# Redesigning a nanobody against DNA primase

The target was DNA primase from Gammaproteobacteria, possibly a single domain of it: MAGRIPRVFINDLLARTDIVDLIDARVKLKKQGKNFHACCPFHNEKTPSFTVNGEKQFYHCFGCGAHGNAIDFLMNYDKLEFVETVEELAAMHNLEVPFKQAAAPARSSAIRGKRFIS

The starting nanobody, numbered sequentially like the target, was: QVQLVESGGGLVQAGGSLRLSCAASGATSSLSSVTWFRQAPGKEREFVAAVSLPGDITTYLPSVKGRFTISRDNAKNTVYLQMSSLKPEDTAVYYCGGIKGGGVPRGRGIDYWGQGTQVTVSS

Computed backbone of the complex, before any changes:
């Protein structure tokens, strides 16, 4: 299922999405220099360790290790599978997901957060 | 399993500089971040600086921002903390901690701890 979505479409969705705005709508962010901070929505803490960077379009929690792009955030925060998340994000931009004919190599849970580094 | 070893601590005069190293060995591809903490006698351990390995995000304790710089050498699997304009208040045992990668929260904080390196700043 996940491998049936063209990579170019996923990249286009990410390019259309500002992760700072997406996250701020759900978790109130406070700007500090080039980064935005909050207490992490994925573990219990009193000291802010959840960090979002607008230039890199990436988040990382230095308390629990949660990290990723906008799709990863929605999967973790809304507890959605990859295809559901892509459909939700596409709907936010008034787009329909263009599923391809043949199954492609998947990237489901293995896609989370690692795509931008390696 | 990842092992972390700190080095580079010592005694330095106020205003001086030191560079701490956190050398990682073992299954280092599993690390998602390296964080420096410090603990002064009688105080709780406090966050100092961190770098995420995916995304290369850095963050600093406000009181060290502008004086400390975190960096890394991926070829050596080493994260550095360059400390300059040191103050007596920076005196502490400095620890590096590593978080296991994957991006999915697991309810655990730091997965790997080093043994610490003493930094002493004399006035």
């Amino acid at each position: 299922m996940a491998g049936r979505i063209p990579r170019v479409f996923i990249n286009d969705l990410l390019a259309r999405t500002d992760i700072v705005d997406l996250i701020d709508a759900r978790v109130k962010l406070k700007k500090q220099g080039k980064n935005f901070h909050a207490c992490c929505p994925f573990h219990n803490e009193k000291t802010p360790s959840f960090t979002v960077n607008g230039e890199k379009q990436f988040y990382h929690c230095f308390g629990c290790g949660a990290h990723g792009n906008a799709i990863d955030f929605l999967m973790n925060y809304d507890k959605l599978e990859f295809v559901e998340t892509v459909e939700e994000l596409a709907a936010m931009h008034n787009l329909e997901v263009p599923f391809k004919q043949a199954a492609a190599p998947a990237r489901s849970s293995a896609i989370r957060g690692k795509r931008f580094i390696s | 399993q990842v092992q972390l070893v700190e080095s580079g601590g010592g005694l330095v005069q106020a205003g001086g500089s030191l560079r701490l190293s956190c050398a990682a060995s073992g299954a280092t591809s599993s690390l998602s971040s390296v964080t420096w903490f410090r603990q002064a006698p009688g105080k709780e351990r406090e966050f100092v600086a961190a770098v995420s390995l995916p995304g290369d995000i850095t963050t600093y304790l406000p009181s060290v921002k502008g004086r400390f710089t975190i960096s890394r050498d991926n070829a050596k699997n080493t994260v550095y903390l360059q400390m300059s304009s040191l103050k007596p208040e920076d005196t502490a045992v400095y620890y590096c901690g590593g978080i296991k990668g994957g991006g999915v929260p697991r309810g655990r904080g730091i997965d790997y701890w080093g043994q610490g390196t003493q930094v002493t700043v004399s006035s």

All structures and binding outcomes described here were computed, not measured.

## Proline 54 to serine

Replacing the nanobody's proline 54 with serine, in CDR2, was computed to be unfavorable. The proline ring had rested against the target's Phe58 and His67, whereas the serine design could not be placed reliably. The ring probably supplied both nonpolar contact and loop stiffness. The starting nanobody remained the template, the best design so far.

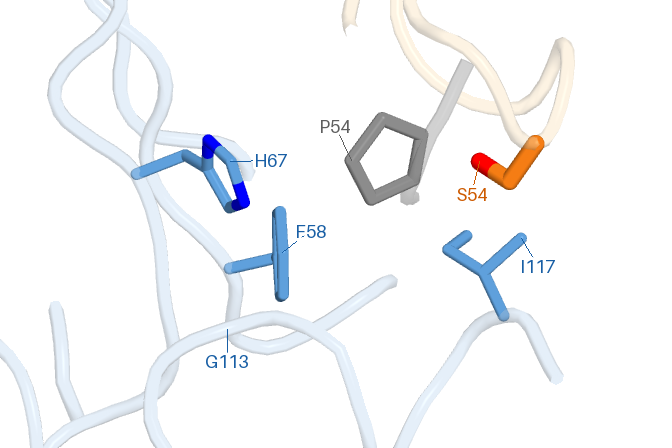
Proline 54 to serine, overlaid on the earlier pose, with the old side chain gray, the new one orange and target residues, including Phe58 and His67, blue. Throughout, dashed lines are the polar contacts of just the one model drawn; a bond that most other predictions lack is treated as absent in the text.

## Threonine 59 to valine

Changing threonine 59 to valine in CDR2 gave a design predicted to bind better, and it became the template. Both side chains lay against the target's Phe62, but valine has a methyl in place of threonine's hydroxyl, which likely suited the aromatic ring. The gain came despite lost backbone hydrogen bonds from the nanobody's Gly55 and Gly103 to target Lys56 and His67, respectively.

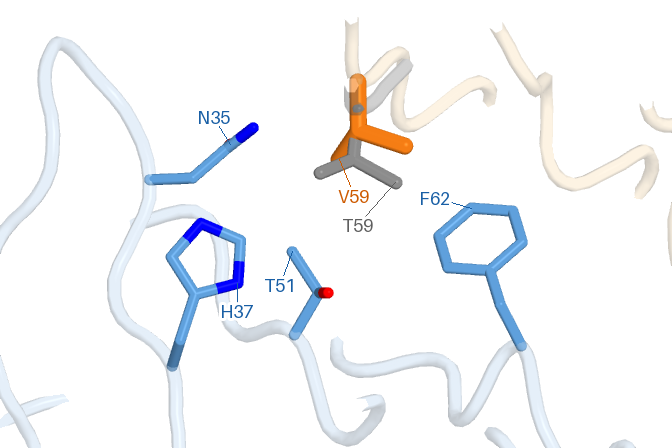
Threonine 59 to valine, with target Asn35, His37, Thr51 and Phe62.

## Valine 59 to glycine

Taking valine 59 to glycine was predicted to be very harmful. Glycine had no side chain to offer the target's Phe62, and no dependable binding arrangement emerged, suggesting that nonpolar bulk mattered here. Valine stayed.

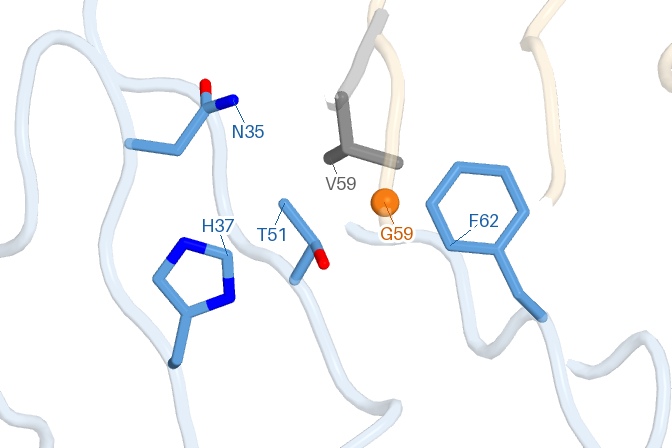
Valine 59 to glycine, near target Thr51 and Phe62.

## Serine 32 to threonine

In CDR1, serine 32 to threonine was inferior by the score and was dropped. Serine had hydrogen-bonded to the target's His60 through both backbone and side chain; with threonine, the nanobody's placement became uncertain. Since the hydroxyl was retained, the added methyl may have crowded the site.

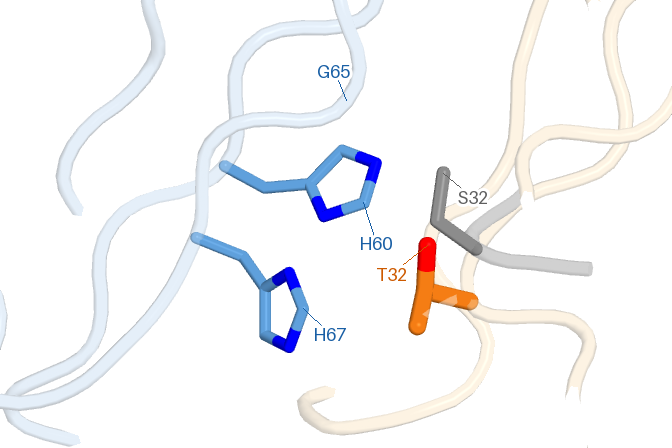
Serine 32 to threonine, with target His60, Gly65 and His67.

## Glycine 107 to asparagine

The CDR3 replacement of glycine 107 with asparagine was predicted to be harmless, though it brought no clear gain and was not kept. Glycine had grazed the target's His43 and Cys64, and asparagine only brushed His43, consistent with a position at the interface's edge.

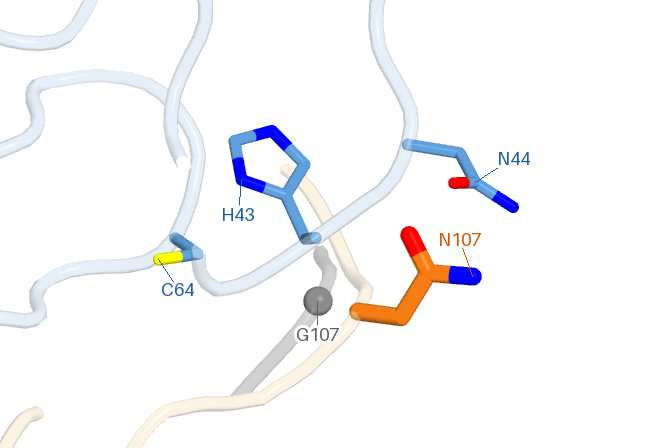
Glycine 107 to asparagine, with target His43, Asn44 and Cys64.

## Serine 32 to arginine and serine 52 to threonine

Together, serine 32 to arginine and serine 52 to threonine were computed to be strongly unfavorable. The template's Ser32 had hydrogen-bonded to target His60, while its Ser52, in CDR2, nestled against His60 and Phe62. The new design lacked a credible fit, perhaps through crowding, but neither replacement could be blamed alone. Both were discarded.

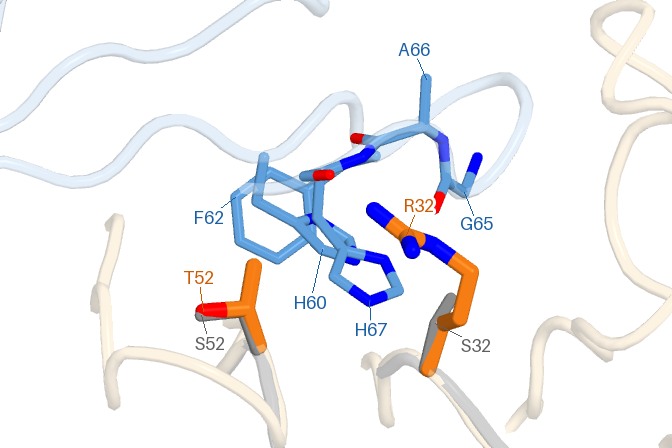
Serine 32 to arginine and serine 52 to threonine, overlaid on the earlier pose near target His60 and Phe62.

## Serine 32 to tyrosine and glycine 107 to arginine

A design combining serine 32 to tyrosine with glycine 107 to arginine was predicted to bind much worse and was set aside. Its position on the target was unresolved. Losing serine's hydrogen bonding to target His60 was a plausible cause, although a bulky, charged arginine near the target's His43 and Cys64 could also have contributed.

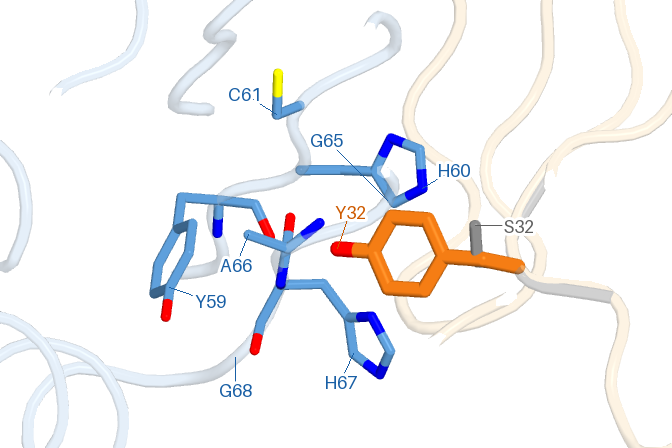
Serine 32 to tyrosine, overlaid on the earlier pose near target His60, Gly65 and His67.

## Serine 52 to asparagine

Serine 52 to asparagine was far inferior by the score, so serine remained. It had fitted against the target's His60 and Phe62, while asparagine yielded no trustworthy complex. The space beside those rings may have been too tight for an amide.

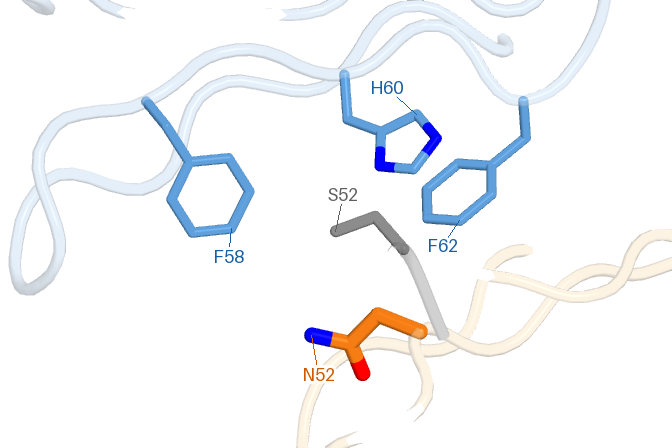
Serine 52 to asparagine, with target Phe58, His60 and Phe62.

## Glycine 101 to glutamine

In CDR3, glycine 101 to glutamine was predicted to be severely harmful and was not adopted. Glycine had only skimmed the target's Gly65, yet the new design could not be positioned with certainty. That faint contact did not explain the loss; the loop possibly needed glycine's small size or flexibility.

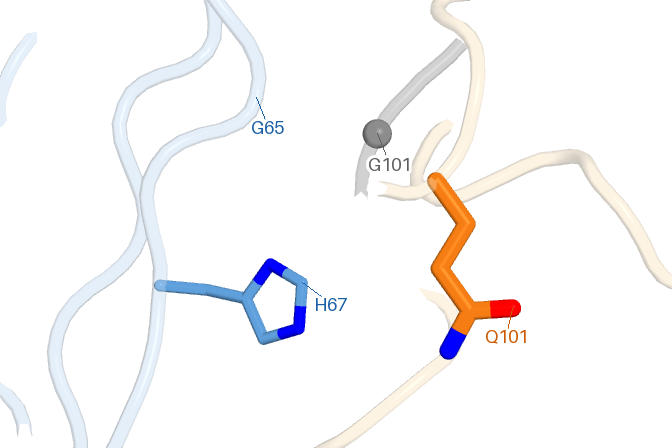
Glycine 101 to glutamine, with target Gly65 and His67.

## Glycine 103 to arginine

Changing glycine 103 to arginine, also in CDR3, was computed to be highly favorable and produced the next template. Glycine had offered a backbone hydrogen bond to the target's Asn76. Arginine kept it, added side-chain hydrogen bonding to Asn76, and lay against Asp72 and Met75 in the same helical region.

Nearby, the nanobody's Gly102 gained backbone hydrogen bonds with target Gly65 and His67, and its Pro105 met Cys64. In this version of the loop, the long side chain seemed to reach the helix and help settle its neighbors.

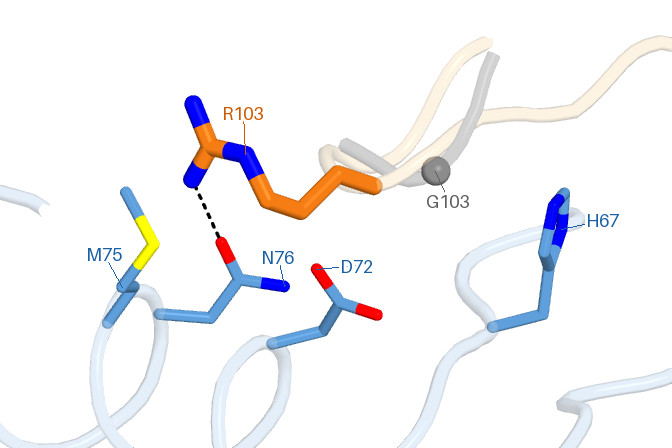
Glycine 103 to arginine, with target Asp72, Met75 and Asn76.

## Threonine 58 to arginine

Threonine 58 to arginine in CDR2 was about level by the score, leaving the template unchanged. The backbone hydrogen bond to target Asn35 survived, presumably because it needed no particular side chain. Arginine brought positive charge near the target's Lys56, and the nanobody's Arg106 lost its backbone bond with Cys64, without evident net cost.

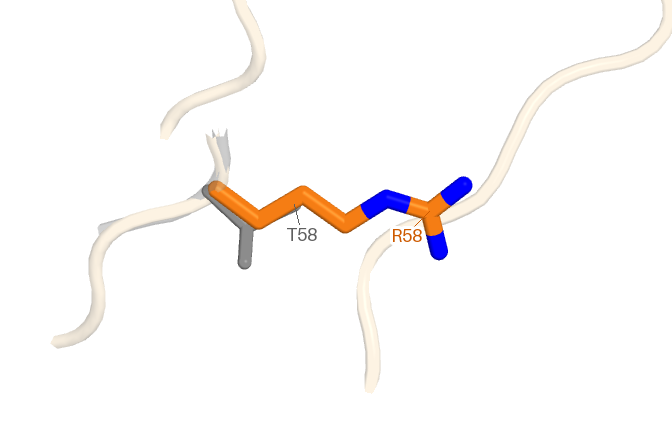
Threonine 58 to arginine, with no target residue close enough to be drawn.

## Arginine 103 to serine

With arginine 103 changed to serine, the nanobody was predicted to bind far worse, so arginine stayed. Serine preserved the backbone bond to target Asn76 but lost the side-chain bond and the contacts with Asp72 and Met75. The nanobody's Arg106 also lost its backbone pairing with target Cys64. Serine was probably too short to brace this template's loop against the helix.

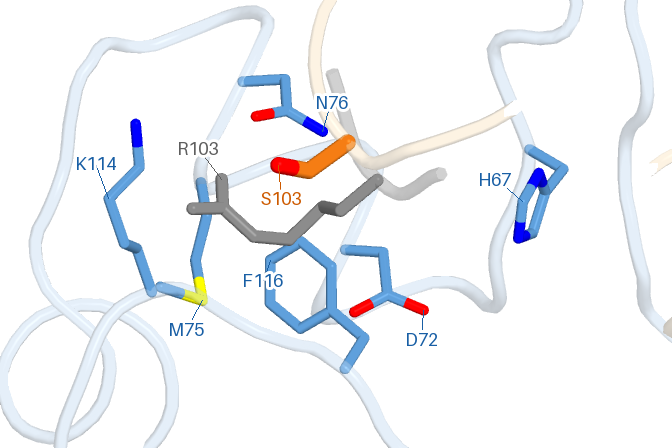
Arginine 103 to serine, near target Asp72, Met75 and Asn76.

## Isoleucine 99 to leucine and proline 105 to glycine

The paired CDR3 replacements isoleucine 99 to leucine and proline 105 to glycine were predicted to be helpful, and both entered the template. Isoleucine had contacted the target's Phe62, whereas leucine stretched along Phe62, Gly63, Cys64 and Gly65. Proline had pressed against target Phe42, Cys64 and Ala66; glycine only brushed the last two. The nanobody's Gly102 gained further hydrogen bonding to target His67.

Leucine's different branching, a more flexible loop, or both could have been responsible, as neither replacement was tried alone.

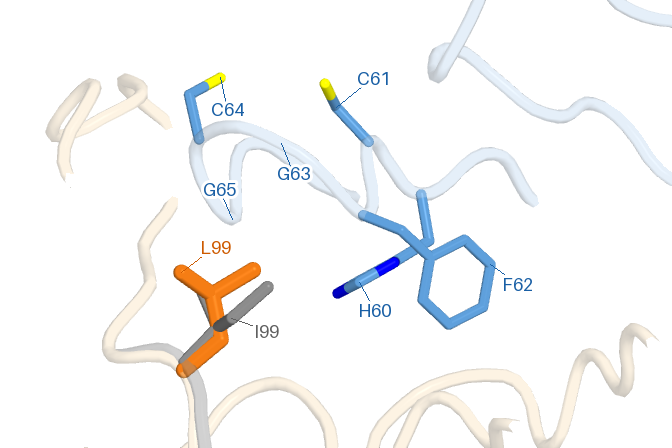
Isoleucine 99 to leucine, with target residues His60 through Gly65.

## Serine 52 to tyrosine

Serine 52 to tyrosine was computed to be very unfavorable and was rejected. Where serine had tucked against target His60 and Phe62, tyrosine left the binding geometry in doubt. As with asparagine, lack of room was the likely reason.

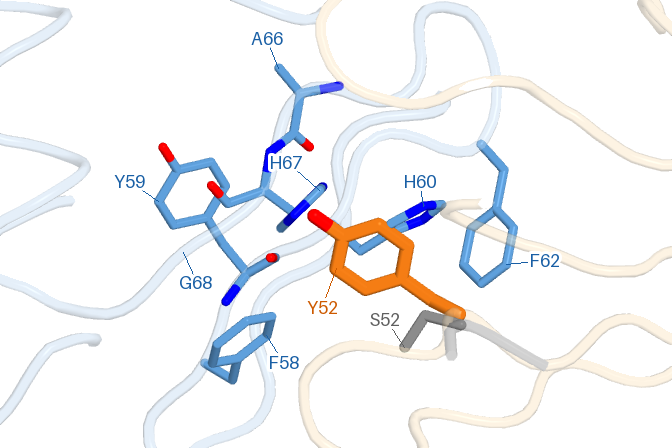
Serine 52 to tyrosine, overlaid on the earlier pose near target Phe58, His60 and Phe62.

## Arginine 103 to glycine

Returning arginine 103 to glycine was computed to be roughly neutral, and the template stood. By now, arginine contacted target Asp72 and made a backbone bond to Asn76, but no longer engaged Met75. Glycine merely grazed target Ala66 and Asn76. The nanobody's Gly102 lost its bonds to target His67, while its Val104 gained contact with Phe42. The loop carrying Leu99 and Gly105 apparently depended less on arginine.

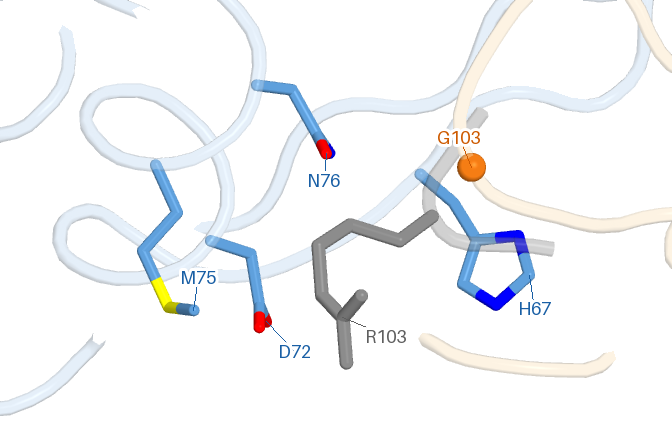
Arginine 103 to glycine, with target His67, Asp72, Met75 and Asn76.

## Arginine 103 to lysine

Arginine 103 to lysine was predicted to bind about as well as the template, which was retained. Lysine kept the backbone bond to target Asn76 and lost the Asp72 contact, again suggesting that this side chain mattered less in the revised loop.

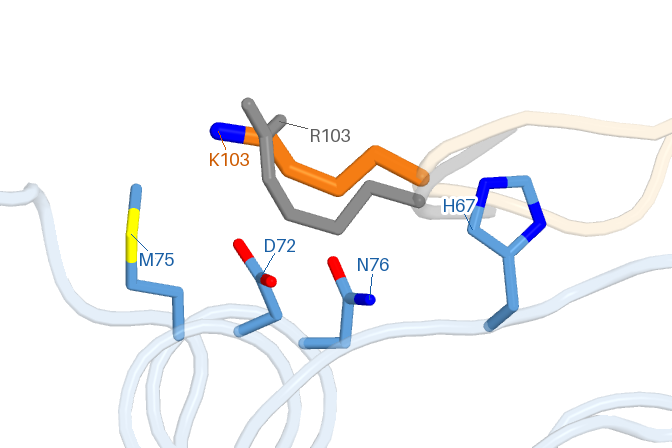
Arginine 103 to lysine, near target Asp72 and Asn76.

## The resulting design and what the target favored

The best design overall was: QVQLVESGGGLVQAGGSLRLSCAASGATSSLSSVTWFRQAPGKEREFVAAVSLPGDITVYLPSVKGRFTISRDNAKNTVYLQMSSLKPEDTAVYYCGGLKGGRVGRGRGIDYWGQGTQVTVSS

It carried threonine 59 to valine, isoleucine 99 to leucine, glycine 103 to arginine and proline 105 to glycine. It was predicted to bind far better than the starting nanobody, with a confidently modelled interface.

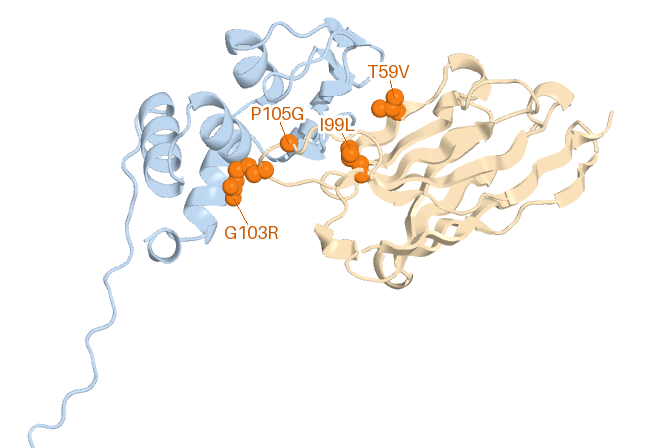
The whole final complex, with the target pale blue, the nanobody pale orange and side chains that differ from the start as orange spheres.

The predictions favored snug, largely nonpolar coverage of the target's Phe62, supplied by the nanobody's Val59 and Leu99 alongside the small Ser33, Ala50 and Ser52. Beside target His60, they preferred serine at nanobody positions 32 and 52. Elsewhere in CDR2, Pro54 and Ile57 covered target Phe58, and Asp56 formed a salt bridge with Lys56, although positions 56 and 57 were never varied.

In CDR3, the favored design used the backbones of Gly102, Arg106 and Gly109 to hydrogen-bond along the target's Gly63 to His67 stretch. Arginine at nanobody position 103 was strongly preferred alongside Ile99 and Pro105, but glycine or lysine served about equally once those two had changed.

The predictions tolerated Arg58 and Asn107 in the nanobody without rewarding them. They argued against enlarging its Ser32, Ser52 or Gly101, and against giving up the nonpolar side chains of Pro54 and Val59.